Q: What chemical problem does this site on a bacterial ribonuclease P protein pose?

A: It mixes exposed hydrophobic side chains with many lysines and arginines. A binder has to cover the greasy parts while accommodating the positive charges around them. The structures and outcomes discussed here are a model's predictions, and none has been measured.

Q: The target sequence is: MVPAQNRLKGAKEIKLLFEKGRGAFGILCGIKYRKNNLKISRFAFVVGLKVSKSAVKRNTAKRRLREAVRKHIKETKPGLDVAIIAKQAIIEAKFDQIEKDVVGLFKKIGLL

The starting nanobody, numbered sequentially rather than by an antibody scheme, is: EVQLVESGGGLVQAGGSLRLSCVASGITVEDYPLAWYRQPPGNERDWVATIYEDSTVYADSVKGRFTVSRDNAKNTLYLQMNSLEPEDTATYYCWDYIFKIWGQGTLVTVSS

Backbone model:
């Protein structure tokens, strides 16, 4: 579970993120990110019907993304709001592949 | 294919109510950040509201009168409009932040 303080939940902040944020792309997911001026970074996770029509598989993918982020959260730099958007390929990926993709993206944007 | 289809527009007297619907395909209304916009005749599109998960934010001009909701089983986003005024006359659109998709719009006309 991503800690509550690191969860990006507000519709206003999500609106700003998608309107004014920057993007980066990995193999298994993409990200949208924006400076937040807080002492922490916050994360949102999107897994939709294009990834899988199965709610069970979508929920599993979402949990795996959350776990990949949780494992590295203490090492992340503060100050970013981040949305992580799953790609279809994530459904068949192993956890270590998901983790590698997330870490690679985080390094690319300066979060690690 | 991502598609958004609005409906429920029509002619209503000032003080009345309407509920607009936006049926989504290719994305889920449960998981995606979505918005309502409106375009008054001869004007640019104005933001009305954004919803993400359990959070909603509204433009000041509609706060307290309009409510966004959704039915996840029908994959439908709603805009409940109460206490309608002639200034609410516009074509109403739903919007998807991730794929940047507009619907075709539904016209609301509020008469004095």
């Amino acid at each position: 579970m991503v800690p509550a303080q690191n969860r990006l939940k507000g519709a206003k902040e999500i609106k700003l993120l998608f309107e004014k944020g920057r993007g980066a792309f990995g193999i298994l997911c993409g990200i949208k990110y924006r400076k937040n001026n807080l002492k922490i970074s916050r994360f949102a996770f999107v897994v939709g019907l294009k990834v899988s029509k199965s709610a069970v598989k979508r929920n599993t993918a979402k949990r795996r993304l959350r776990e990949a982020v949780r494992k590295h959260i203490k090492e992340t730099k503060p100050g970013l709001d981040v949305a992580i958007i799953a790609k279809q390929a994530i459904i068949e990926a192993k956890f270590d592949q998901i983790e590698k993709d997330v870490v690679g993206l985080f390094k690319k944007i300066g979060l690690l | 294919e991502v598609q958004l289809v609005e409906s429920g527009g029509g002619l209503v007297q000032a003080g009345g109510s309407l509920r607009l619907s936006c049926v989504a395909s290719g994305i889920t209304v449960e998981d995606y950040p979505l918005a309502w916009y409106r375009q008054p005749p001869g004007n640019e599109r104005d933001w009305v509201a954004t919803i993400y998960e359990d959070s909603t934010v509204y433009a000041d001009s509609v706060k307290g009168r309009f409510t966004v909701s959704r039915d996840n089983a029908k994959n439908t986003l709603y805009l409940q409009m109460n206490s309608l005024e002639p200034e609410d006359t516009a074509t109403y659109y739903c919007w998807d932040y991730i794929f940047k998709i507009w619907g075709q719009g539904t016209l609301v006309t509020v008469s004095s």

How do they meet?

A: The binder's CDR2 and nearby framework lie along the target helix carrying Ala11, Ile14, Lys15 and Phe18. CDR1 and CDR3 also reach that helix, the strand bearing Val46 and the loop beyond it. Each mutant is compared with the working design, the best so far, which is initially this starting sequence.

Q: Sort T50W, in CDR2, into a bin: stronger binder, weaker binder or no change.

A: Much weaker, by prediction. The binder's Thr50 rests against the target's Lys15, whereas the tryptophan mutant finds no reliable binding arrangement. There is probably too little room beside the helix for a double ring.

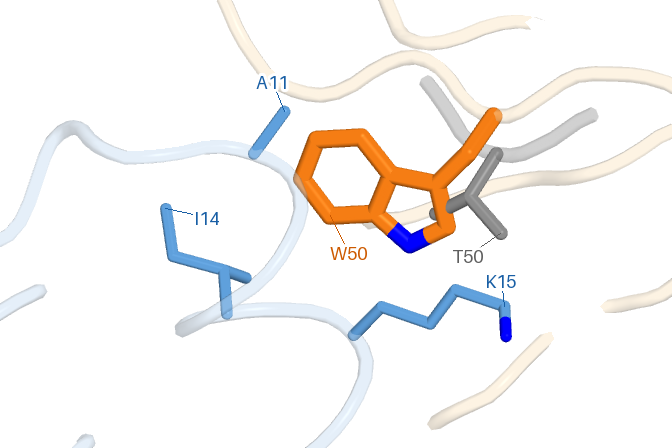
T50W near the target's Ala11, Ile14 and Lys15, with the old side chain gray, the new one orange and target residues blue. Each close-up shows one of several predicted models, with close polar atoms joined by dashes; the discussion ignores those that don't recur across predictions.

Q: Would I regret ordering P33F, in CDR1?

A: Probably; predicted binding gets worse. Pro33 sits on the target's Ile14 and Phe18. Phenylalanine keeps both and adds Lys15, but the binder's Tyr37 loses its hydrogen bond to the target's Glu19, and other contacts shift. The larger ring may nudge the binder out of position.

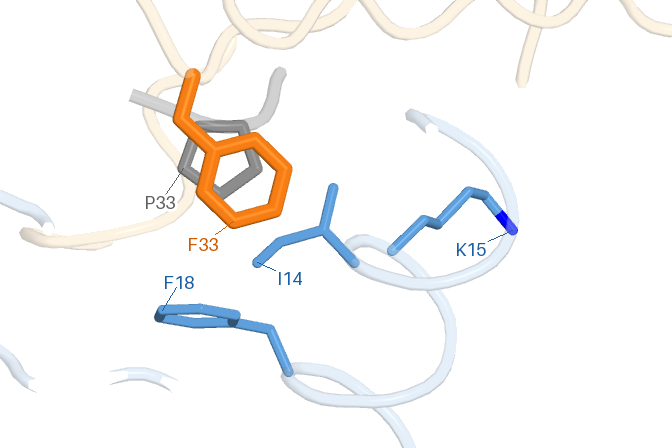
P33F beside the target's Ile14, Lys15 and Phe18.

Q: Any binding penalty from Y52R, in CDR2?

A: Yes, a large predicted one. Tyr52 lies against the target's Ile14 and Ala44; with arginine, no convincing complex emerges. A positive charge is plausibly a poor match for a hydrophobic patch among lysines.

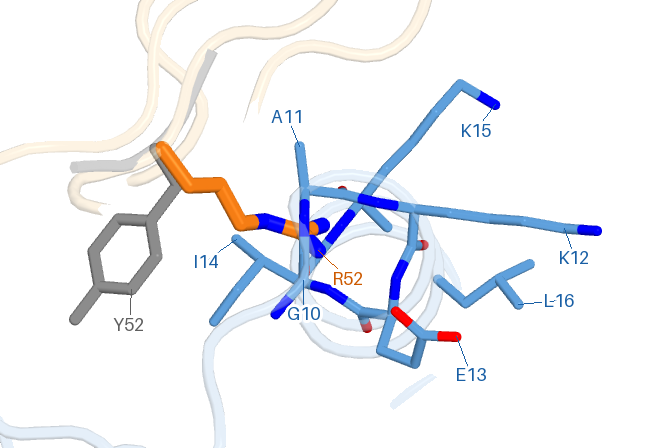
Y52R laid onto the earlier design's pose, near the target's Ala11, Lys12, Ile14 and Lys15.

Q: Which bin does T50I fall into?

A: Much weaker in the model. Threonine's contact with the target's Lys15 again gives way to an uncertain pose. Isoleucine is only modestly larger, so the space may be very tight, or the hydroxyl, which both replacements lack, may matter.

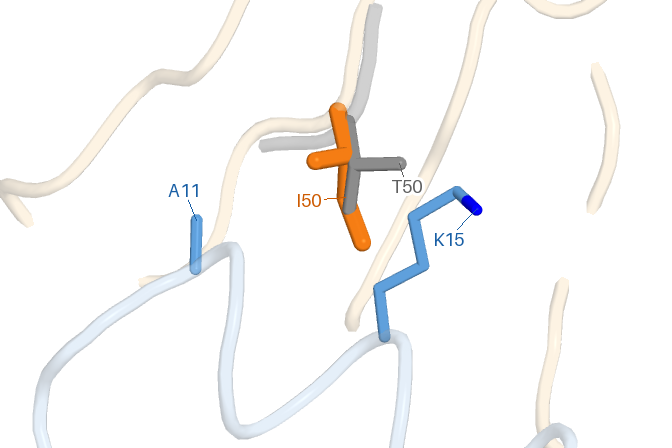
T50I beside the target's Ala11 and Lys15.

Q: Is Y52L an order I'd regret?

A: Probably; computed binding falls sharply. Leucine could in principle cover the target's Ile14 and Ala44 as tyrosine does, yet the mutant has no dependable placement. Hydrophobicity alone seems insufficient here.

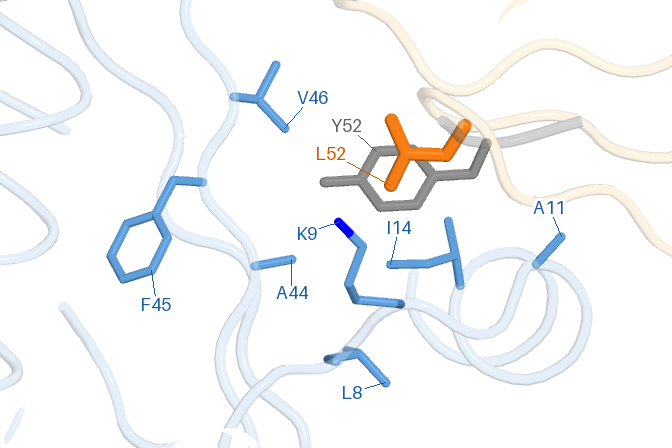
Y52L near the target's Ala11, Ile14, Ala44 and Val46.

Q: Does D31I, in CDR1, carry a penalty?

A: Yes, a heavy one is predicted. Asp31 forms a salt bridge with the target's Lys62. Isoleucine cannot, and only grazes Val47 and Gly48, while the binder's Ile98 loses contact with the target's Val46. The charge pair probably anchors this side of the interface.

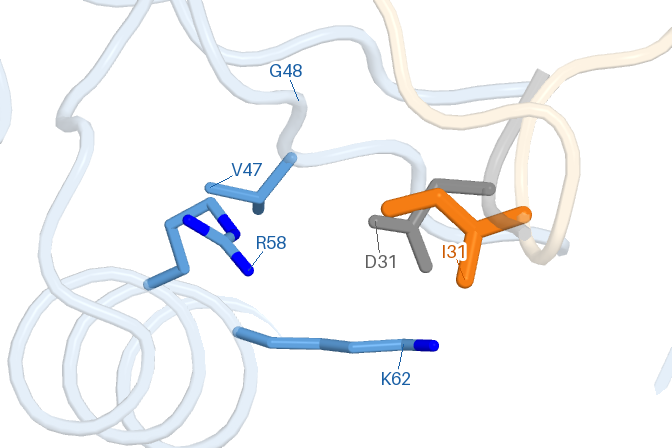
D31I near the target's Val47, Gly48, Arg58 and Lys62.

Q: Stronger, weaker or no change for V57I, in CDR2?

A: Essentially no predicted change. Both side chains lean on the target's Ala11 and Lys12. The binder's Tyr32 gains a hydrogen bond to the backbone of the target's Gly48, without evident benefit.

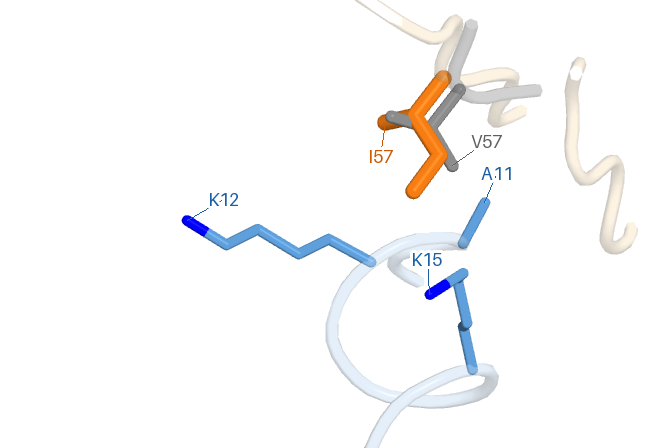
V57I beside the target's Ala11, Lys12 and Lys15.

Q: Would I regret going smaller, with V57A?

A: Not really; modelled binding is about the same. Alanine still reaches the target's Ala11 and Lys12, and the binder's Thr50 now meets Ala11 too. Position 57 appears to accept small and medium aliphatic side chains alike.

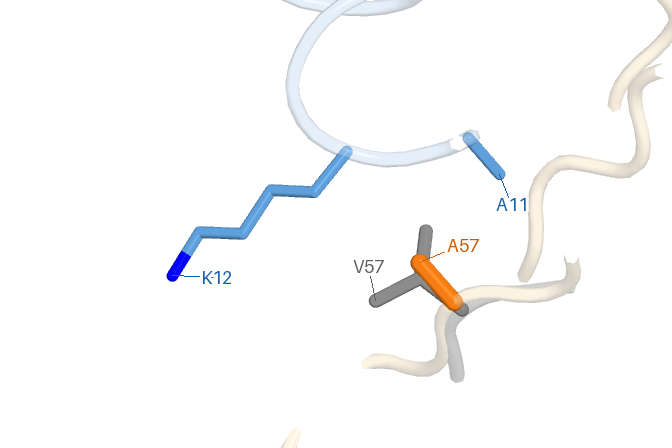
V57A beside the target's Ala11 and Lys12.

Q: Is there a cost to I27H, in CDR1?

A: None is predicted, and no bonus either. Isoleucine and histidine each just brush the target's Leu49, so the change in chemistry probably has little to act on.

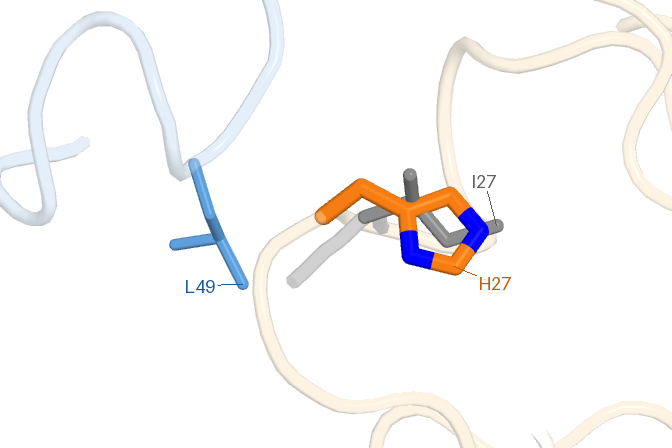
I27H near the target's Leu49.

Q: Where would you sort Y32N, also in CDR1?

A: With the stronger binders, by prediction. Tyr32 lies against the target's Val46 and Gly48, whereas asparagine hardly reaches Val46. Reduced contact doesn't explain a gain, though the ring may have been an awkward fit against this stretch. The working design now includes Y32N.

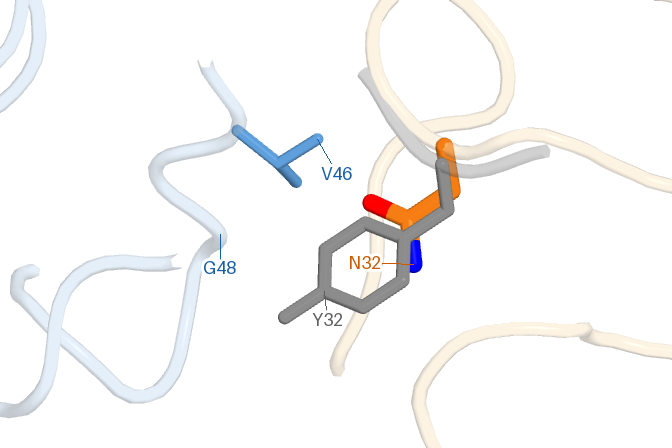
Y32N beside the target's Val46 and Gly48.

Q: Would I be sorry to order Y97F, in CDR3?

A: Probably; expected binding drops. Both rings rest on the target's Lys15 and Phe18, so the contacts leave this unexplained. Tyrosine's hydroxyl may suit the charged surroundings of Lys15 and Glu19.

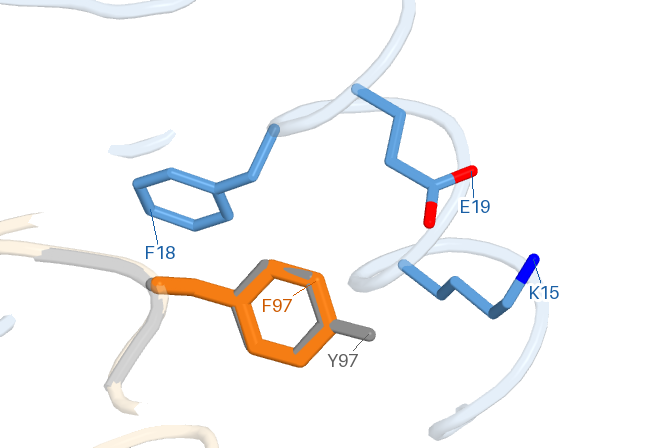
Y97F near the target's Lys15, Phe18 and Glu19.

Q: Any penalty from Y52N?

A: Yes, a large one in the model. In the working design, Tyr52 spans the target's Lys9, Ala11, Ile14 and Ala44. Asparagine keeps Ala11 and Ile14 and hydrogen-bonds to the Lys9 backbone, but loses Ala44. Taken with arginine and leucine, this suggests that tyrosine's broad, flat side chain is hard to replace.

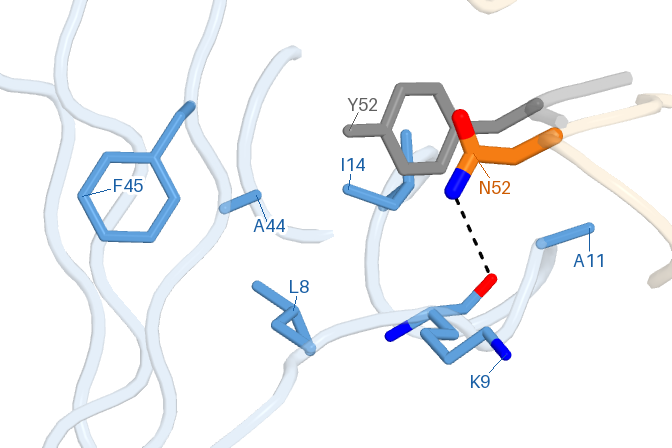
Y52N near the target's Lys9, Ala11, Ile14 and Ala44.

Q: Which bin for V29I, in CDR1?

A: Stronger, according to the prediction. Neither side chain holds a lasting contact with the target, but the neighbors rearrange. The binder's Thr28 moves from the target's Leu49 to Arg58, its Glu30 forms a salt bridge with that arginine, and its Asn32 hydrogen-bonds to the target's Val47 backbone. Tyr52 gives up its contact with the target's Ala44. The extra carbon probably acts indirectly, by reshaping CDR1. The working design becomes V29I/Y32N.

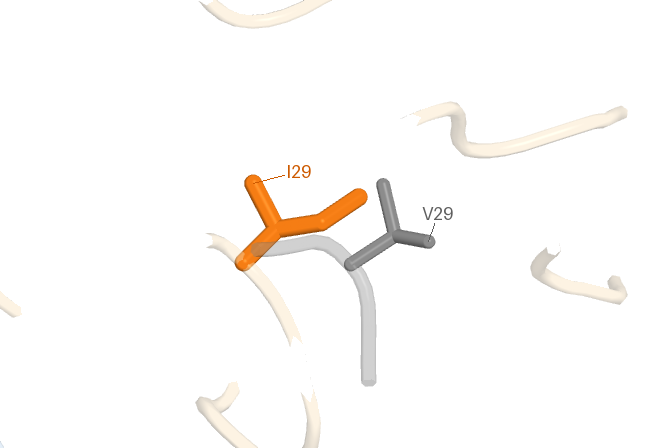
V29I, with no target residue close enough to be drawn.

Q: Would ordering T56F, in CDR2, be a mistake?

A: Not really; predicted binding hardly moves. Threonine and phenylalanine both only skim the target's Ala11, so the ring apparently finds nothing more to cover.

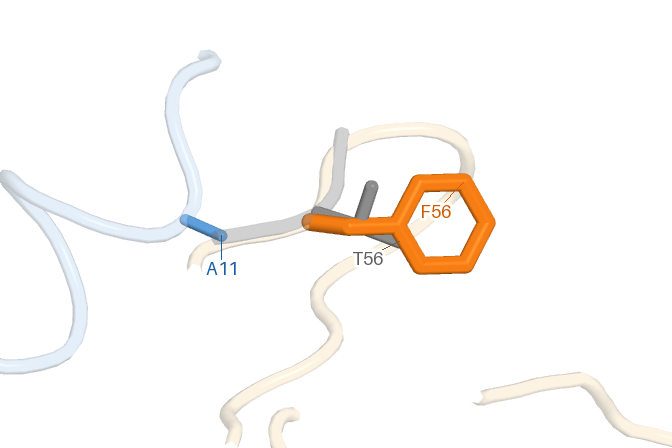
T56F near the target's Ala11.

Q: Does Y97W cost any binding?

A: Yes, a great deal in the model. Tyrosine covers the target's Lys15 and Phe18, while tryptophan shifts to Phe18 and Glu19. The binder's Glu30 salt bridge and Asn32 hydrogen bond both vanish. A like-charge approach between its Lys100 and the target's Lys32 also goes, but that relief seems insufficient. The bulkier ring may displace the binder; with the phenylalanine result, this suggests both size and hydroxyl matter.

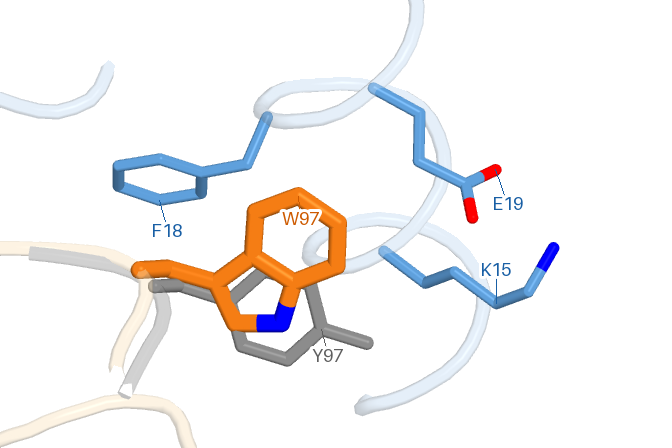
Y97W near the target's Lys15, Phe18 and Glu19.

Q: How does N32S sort?

A: As a weaker binder, by prediction. Asn32 hydrogen-bonds to the target's Val47 backbone, while serine keeps no consistent contact. Serine may be too short and tyrosine too bulky, with asparagine fitting between them.

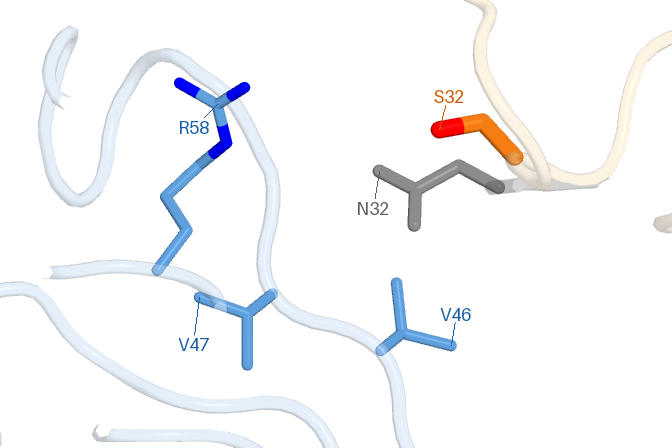
N32S near the target's Val46, Val47 and Arg58.

Q: Would I regret F99L, in CDR3?

A: Probably; computed binding declines. Phe99 lies on the target's Gly48 and Lys50, and leucine moves to Leu49 instead. The binder's Tyr52 regains the target's Ala44, but its Asn32 loses the backbone hydrogen bond. A flat ring probably seats this loop better than a branched chain does.

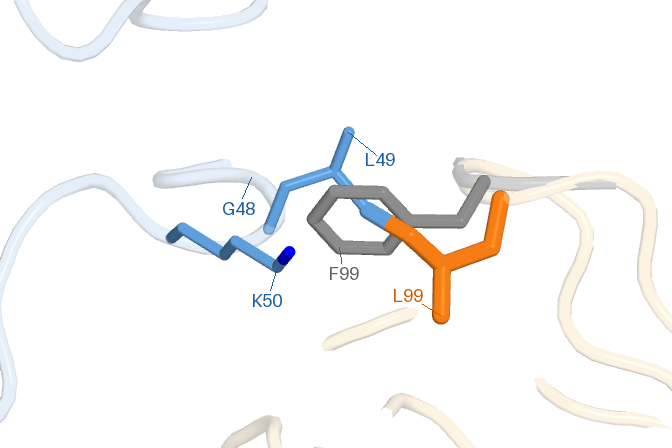
F99L beside the target's Gly48, Leu49 and Lys50.

Q: Which design comes out best overall?

A: V29I/Y32N, which has a confidently modelled interface and is predicted to bind far better than the start. Its sequence is: EVQLVESGGGLVQAGGSLRLSCVASGITIEDNPLAWYRQPPGNERDWVATIYEDSTVYADSVKGRFTVSRDNAKNTLYLQMNSLEPEDTATYYCWDYIFKIWGQGTLVTVSS

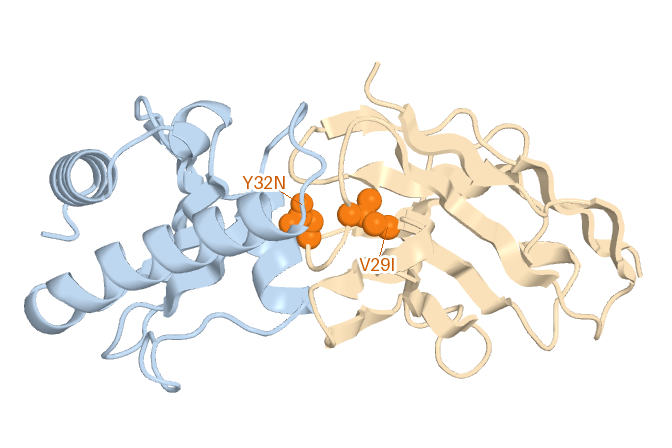
The whole final complex, with the target pale blue, the binder pale orange and the side chains changed by V29I/Y32N as orange spheres.

Q: What does this target want from a binder?

A: Against the helix carrying Ile14, Lys15 and Phe18, the predictions favor a close fit: compact Pro33 and Thr50 on the binder, with tyrosines at 52 and 97. Against the target's Gly48 and Lys50, they favor the aromatic Phe99.

In CDR1 they favor acidic side chains facing the target's positive charges, Asp31 toward Lys62 and Glu30 toward Arg58, although position 30 is itself untested. They also favor asparagine at 32, within hydrogen-bonding reach of the target's backbone, and isoleucine at 29, which seems to position the loop. Binder positions 27, 56 and 57 tolerate the substitutions tried.

They argue against adding bulk at 33, 50 or 97, removing the charge at 31, shortening Asn32, or giving up the rings at 52 and 99. Even the hydroxyl of Tyr97 appears worth keeping.